Student: This site on the target, a translation elongation factor EFTu-like domain-containing protein, mixes hydrophobic strand residues with acids, bases and polar loops. How can an antibody cover the greasy parts without leaving charged groups stripped of water and unpaired?

Target: MVEEKIGIVEHFFTNVSVAAIKITDGELKVGDTVHFVGATTDFKQKIDSMEINRVPVQSVKPGDDVGIKVKERVREHDVVYKVPEE

Starting antibody Fv: VH: EVQLLESGGGVVQPGGSLRLSCAASGFTLSNYYMNWVRQAPGRGLEWVSAIFGGEGEIYYADSVKGRFTISRDNSKNTLYLQMNSLRAEDTAVYYCAKGESDAAGFFGFNEESYWGQGTLVTVSS VL: DIVMTQSPLSLPVTPGEPASISCRSSQSLYDQLYGQLLDWYLQKPGQSPQLLIYLNSYRASGVPDRFSGSGSGTDFTLKISRVEAEDVGVYYCMQNLQFPPTFGQGTRLEIK

Tutor: We can compare candidates with the baseline, the best design so far. Every structure and binding outcome here is a prediction, with no measurement behind it. Numbering runs sequentially along each chain, not by an antibody scheme.

Student: What do heavy-chain D102N, A104G and F109I, all in CDR-H3, do?

Tutor: They are expected to enhance affinity, and become the baseline. Heavy-chain D102 sits near the target's D65; asparagine removes that like-charge pairing and packs there, keeping the backbone hydrogen bond to target N53. Heavy-chain G104 gains a backbone hydrogen bond to target R54, while I109 moves in where A104 had touched target F13. Relieved repulsion plausibly helps, though the mutations share the credit.

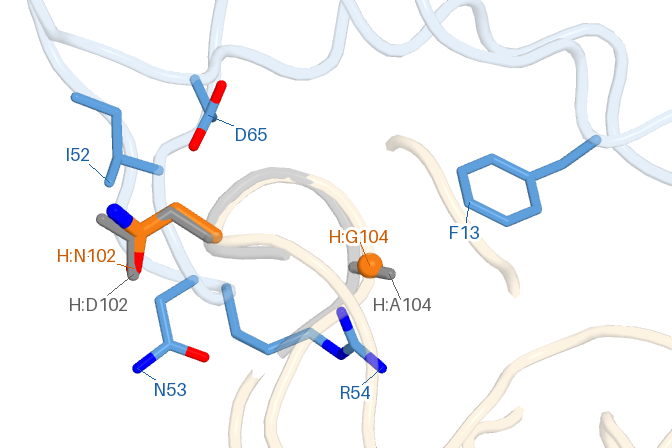
Heavy-chain D102N and A104G near target F13, N53, R54 and D65, with old side chains gray, new ones orange and target residues blue. Each close-up shows one of several predicted models, with close polar atoms joined by dashes; the discussion ignores those that don't recur across predictions.

Student: What about heavy-chain S101V and N110Q with light-chain D31N?

Tutor: That candidate ranks lower. Light-chain N31 replaces a like-charge approach to target E51 with a hydrogen bond. But heavy-chain V101 only grazes the target, Q110 loses its faint contact, and N102 loses its backbone bond to target N53, which may outweigh the gain.

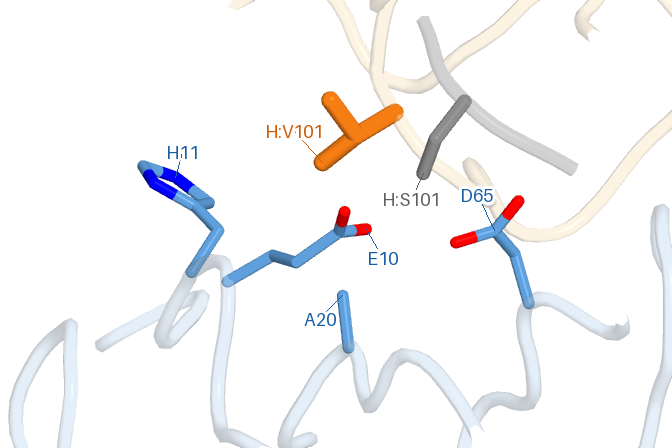
Heavy-chain S101V beside target E10, H11, A20 and D65.

Student: And heavy-chain N102T with light-chain L33E and Y58T?

Tutor: They are expected to reduce affinity sharply, and no reliable binding arrangement emerges. In the baseline, light-chain L33 rests against target E51 and G67, so a glutamate there might be repelled. Without a trustworthy structure, that stays a guess.

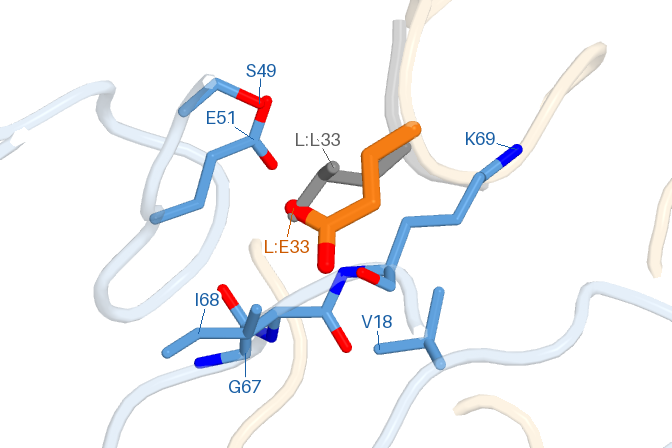
Light-chain L33E, overlaid on the earlier design's pose, near target E51, G67 and K69.

Student: How do heavy-chain N102E and F106L fare with light-chain D31N?

Tutor: They rank lower. Heavy-chain E102 keeps the backbone bond to target N53 and adds one to D65, but brings an acid back beside that aspartate, a possible cost. Heavy-chain L106 skims target N53 as phenylalanine did, and light-chain N31 again bonds to target E51.

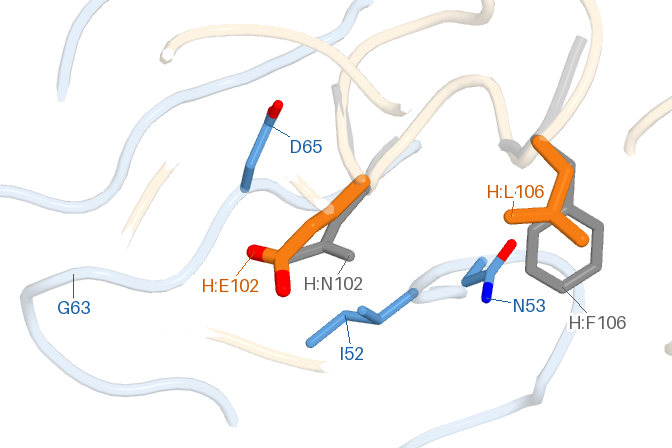
Heavy-chain N102E and F106L near target I52, N53 and D65.

Student: Suppose we take heavy-chain G105N, F106D and N110R.

Tutor: The candidate ranks far lower. Heavy-chain D106 forms a salt bridge with target R54, but R110 puts a positive charge near that same arginine. The antibody shifts, losing the backbone bonds from heavy-chain N102 and G104 to target N53 and R54. A new salt bridge apparently cannot offset the disruption.

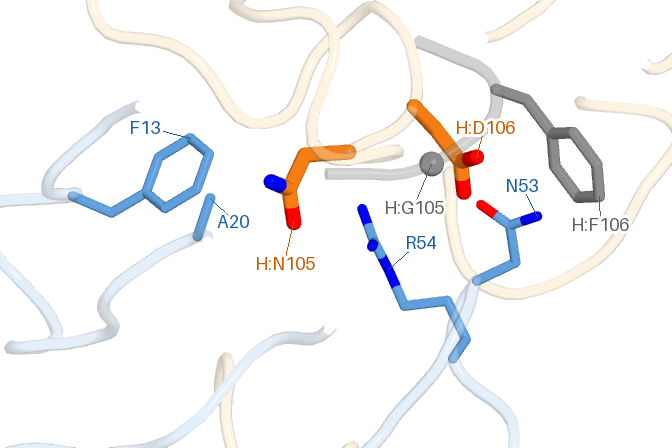
Heavy-chain G105N and F106D near target F13, N53 and R54.

Student: What comes of heavy-chain S101L with light-chain Y34W and Y58T?

Tutor: Predicted affinity is essentially unchanged, so the baseline stays. Heavy-chain L101 reaches target E10, and light-chain W34 adds target F13 and V16 to the tyrosine's V18 and R54. However, light-chain T58 hydrogen-bonds to target N15 without packing on it, and L33 loses its backbone bond to target K69. Gains and losses may cancel.

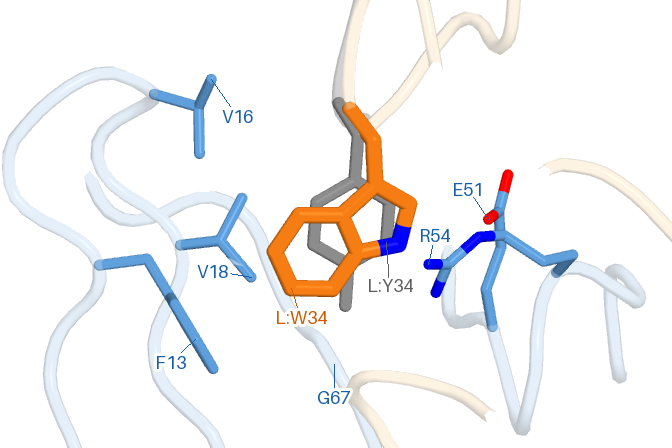
Light-chain Y34W among target F13, V16, V18 and R54.

Student: And heavy-chain E55G and N110E with light-chain Y58F?

Tutor: This candidate ranks higher and is the new baseline. Heavy-chain N110 only brushed target H11 and F13; the longer glutamate packs against both and hydrogen-bonds to the histidine. Light-chain F58 still lies against target N15 despite losing the tyrosine's hydrogen bond. Heavy-chain position 55 makes no lasting contact either way. The glutamate is the clearest structural gain, though its effect is not isolated.

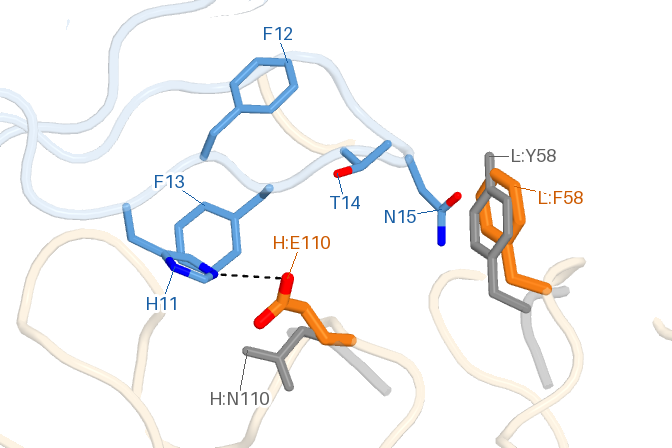
Heavy-chain N110E and light-chain Y58F near target H11, F13 and N15.

Student: What happens with heavy-chain G104L and F106L plus light-chain Y34F?

Tutor: They are expected to reduce affinity. Heavy-chain L104 adds packing on target F13 and A20, and light-chain F34 also reaches F13. Yet target N53 loses its packing against heavy-chain F106 and Y33, along with the Y33 hydrogen bond. Extra coverage of the hydrophobic patch seems a poor trade for uncovering that loop.

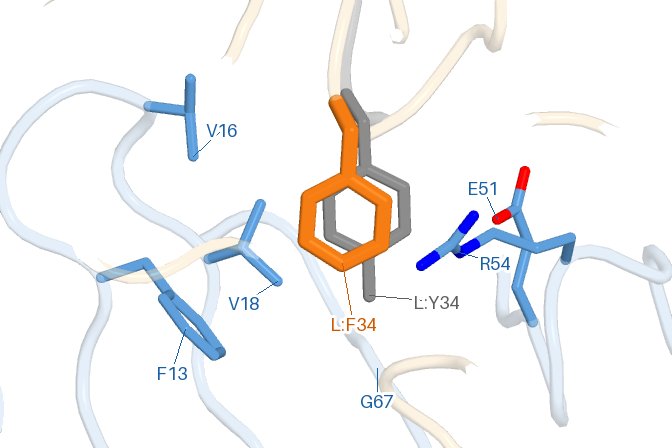
Light-chain Y34F beside target F13, V16, V18 and R54.

Student: How about heavy-chain Y33A and E110M with light-chain L33W?

Tutor: The ranking drops steeply. Light-chain W33 spreads further over the target, adding contacts that include V18, M50, I68 and a hydrogen bond to S49. Meanwhile heavy-chain A33 lets go of target N53, which F52 now touches, and M110 leaves target H11 and F13. Those losses may dominate, or the tryptophan may be too bulky.

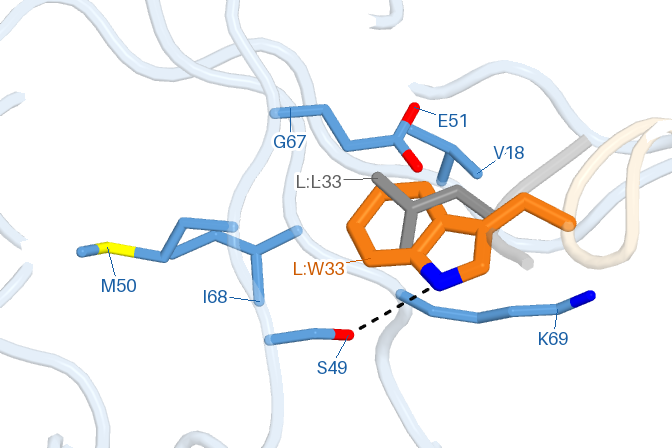
Light-chain L33W near target V18, S49, E51, I68 and K69.

Student: And heavy-chain Y33E, F52Y and Y59N?

Tutor: They rank lower. Heavy-chain Y52 settles against target N53 and N102 gains a hydrogen bond to target D65, but neither E33 nor N59 holds a contact. The exchange around target N53 appears unfavorable, though the contacts do not single out a cause.

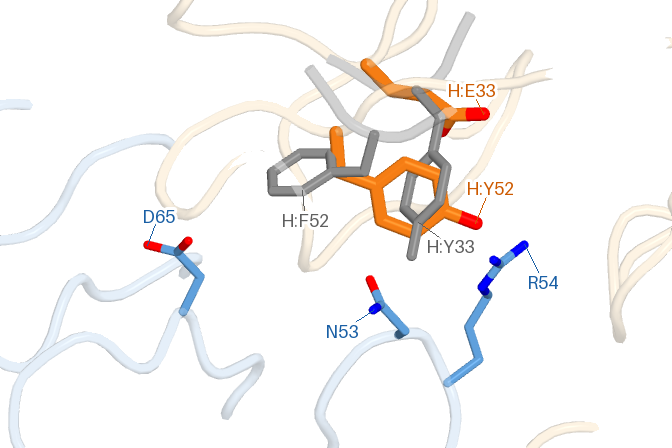
Heavy-chain Y33E and F52Y near target N53, R54 and D65.

Student: What do heavy-chain E100L and light-chain L37H and N96R do?

Tutor: A large reduction in affinity is expected. Light-chain N96 makes a backbone hydrogen bond to target R54; arginine loses it and sets like charges together. Light-chain H37 still packs on target R54, but heavy-chain L100 leaves target F13. The antibody shifts and loses its hydrogen bonds to target N53. Repulsion at R54 is a likely contributor.

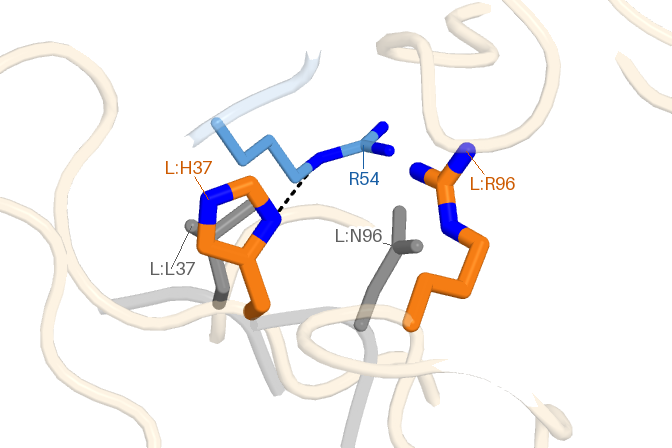
Light-chain L37H and N96R around target R54.

Student: What about heavy-chain Y33D with light-chain L33R and Y54Q?

Tutor: It ranks far lower, with no dependable model of the complex. The baseline residues touch separate places: heavy-chain Y33 at target N53, light-chain L33 around target E51 and K69, and light-chain Y54 at target N15. Which change matters cannot be told.

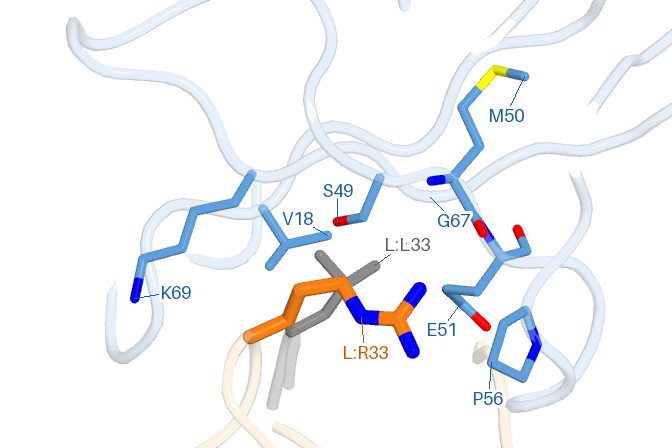
Light-chain L33R with target S49, E51, G67 and K69.

Student: And heavy-chain N102S and E110N with light-chain D31N?

Tutor: These are expected to reduce affinity. Heavy-chain S102 preserves the backbone bond to target N53, and light-chain N31 bonds to target E51. Heavy-chain N110 keeps target F13 but loses H11, which again suggests that the glutamate's reach is useful.

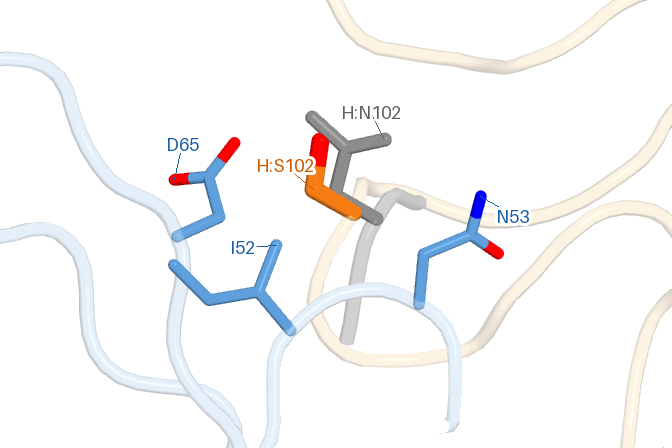
Heavy-chain N102S near target I52, N53 and D65.

Student: How does heavy-chain N102L fare with light-chain Q32Y and N96F?

Tutor: Far lower in the ranking. Light-chain Y32, where glutamine only grazed, packs on target S49 and makes a backbone bond to K69. Light-chain F96 keeps its backbone bond to target R54 and adds packing. Heavy-chain L102 loses its bond to target N53 and lies against D65. Covering charged groups with hydrophobic ones may be costly, but the contacts hardly explain so large a drop.

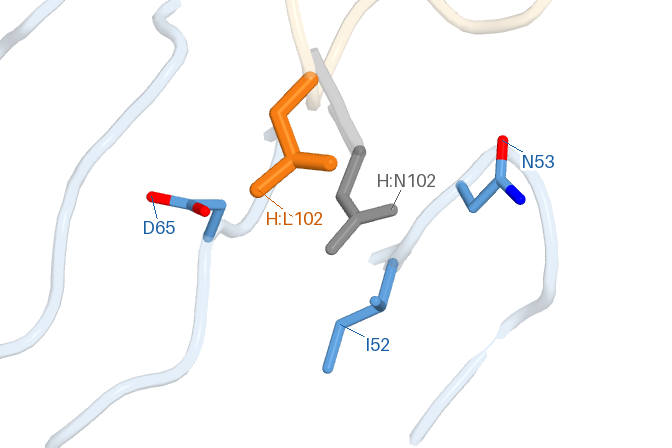
Heavy-chain N102L beside target I52, N53 and D65.

Student: Suppose we combine heavy-chain Y33A and E110Y with light-chain L97N.

Tutor: That is expected to reduce affinity greatly. Heavy-chain A33 gives up target N53, and Y110, despite its size, holds neither target H11 nor F13. Light-chain position 97 remains on the fringe of target R54. A new hydrogen bond from heavy-chain N102 to target D65 seems too little compensation.

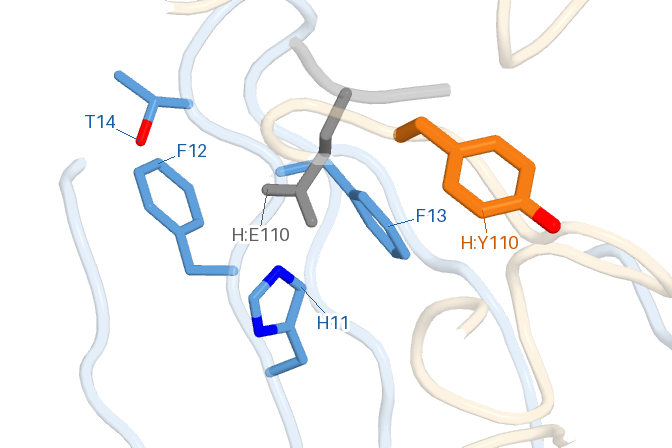
Heavy-chain E110Y near target H11, F12 and F13.

Student: And heavy-chain N102E with light-chain D31Y and L97P?

Tutor: The candidate ranks much lower, and its placement on the target is too uncertain to read. An acid near target D65, a bulky ring near target E51 and a proline constraining CDR-L3 are all possible causes.

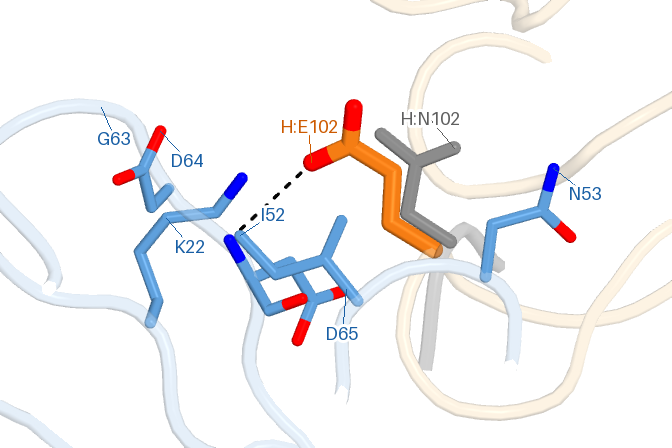
Heavy-chain N102E with target I52, N53, D64 and D65.

Student: What about heavy-chain Y33G with light-chain Q32L and Y54F?

Tutor: They are expected to enhance affinity, and become the baseline. Heavy-chain G33 leaves target N53, but F52 packs there, and E100 gains a salt bridge with target R54. Light-chain F54, a framework residue, swaps a hydrogen bond to target N15 for packing, while L32 stays peripheral. The backbone bonds from heavy-chain N102 and G104 disappear, so neither those nor heavy-chain Y33 are indispensable. The salt bridge may compensate, but no single mutation can claim it.

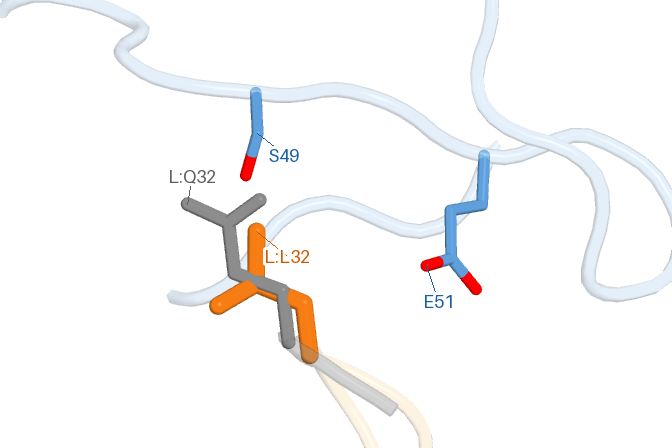
Light-chain Q32L near target S49 and E51.

Student: Which design is best overall?

Tutor: That one, which ranks far above the start and has a confidently predicted interface. It carries heavy-chain Y33G, E55G, D102N, A104G, F109I and N110E, and light-chain Q32L, Y54F and Y58F.

Final design: VH: EVQLLESGGGVVQPGGSLRLSCAASGFTLSNYGMNWVRQAPGRGLEWVSAIFGGGGEIYYADSVKGRFTISRDNSKNTLYLQMNSLRAEDTAVYYCAKGESNAGGFFGIEEESYWGQGTLVTVSS VL: DIVMTQSPLSLPVTPGEPASISCRSSQSLYDLLYGQLLDWYLQKPGQSPQLLIFLNSFRASGVPDRFSGSGSGTDFTLKISRVEAEDVGVYYCMQNLQFPPTFGQGTRLEIK

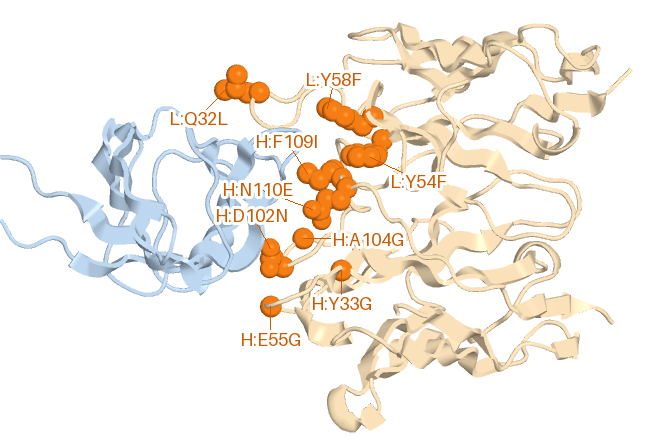
The whole final complex, with the target pale blue, the binder pale orange and side chains that differ from the start as orange spheres.

Student: So what does this target want from a binder?

Tutor: The predictions favor surrounding target R54 with an acid at heavy-chain 100, a hydrogen-bonding asparagine at light-chain 96, and packing from heavy-chain F106 and light-chain Y34 and L37. They favor glutamate at heavy-chain 110 for target H11 and F13, with heavy-chain I109 also against F13. Aromatic rings suit the target's loop asparagines: heavy-chain F52 and F106 at N53, light-chain F54 and F58 at N15. Leucine at light-chain 33 fits beside target E51 and G67, and neutral asparagine is preferred at heavy-chain 102.

They disfavor positive charge near target R54, an acid at heavy-chain 102 near target D65, and added bulk at the cost of existing contacts. Not every like-charge pair needs removing: light-chain D31 stays near target E51, and each candidate replacing it ranks lower. Because the mutations come in groups, these preferences remain inferences about any one position.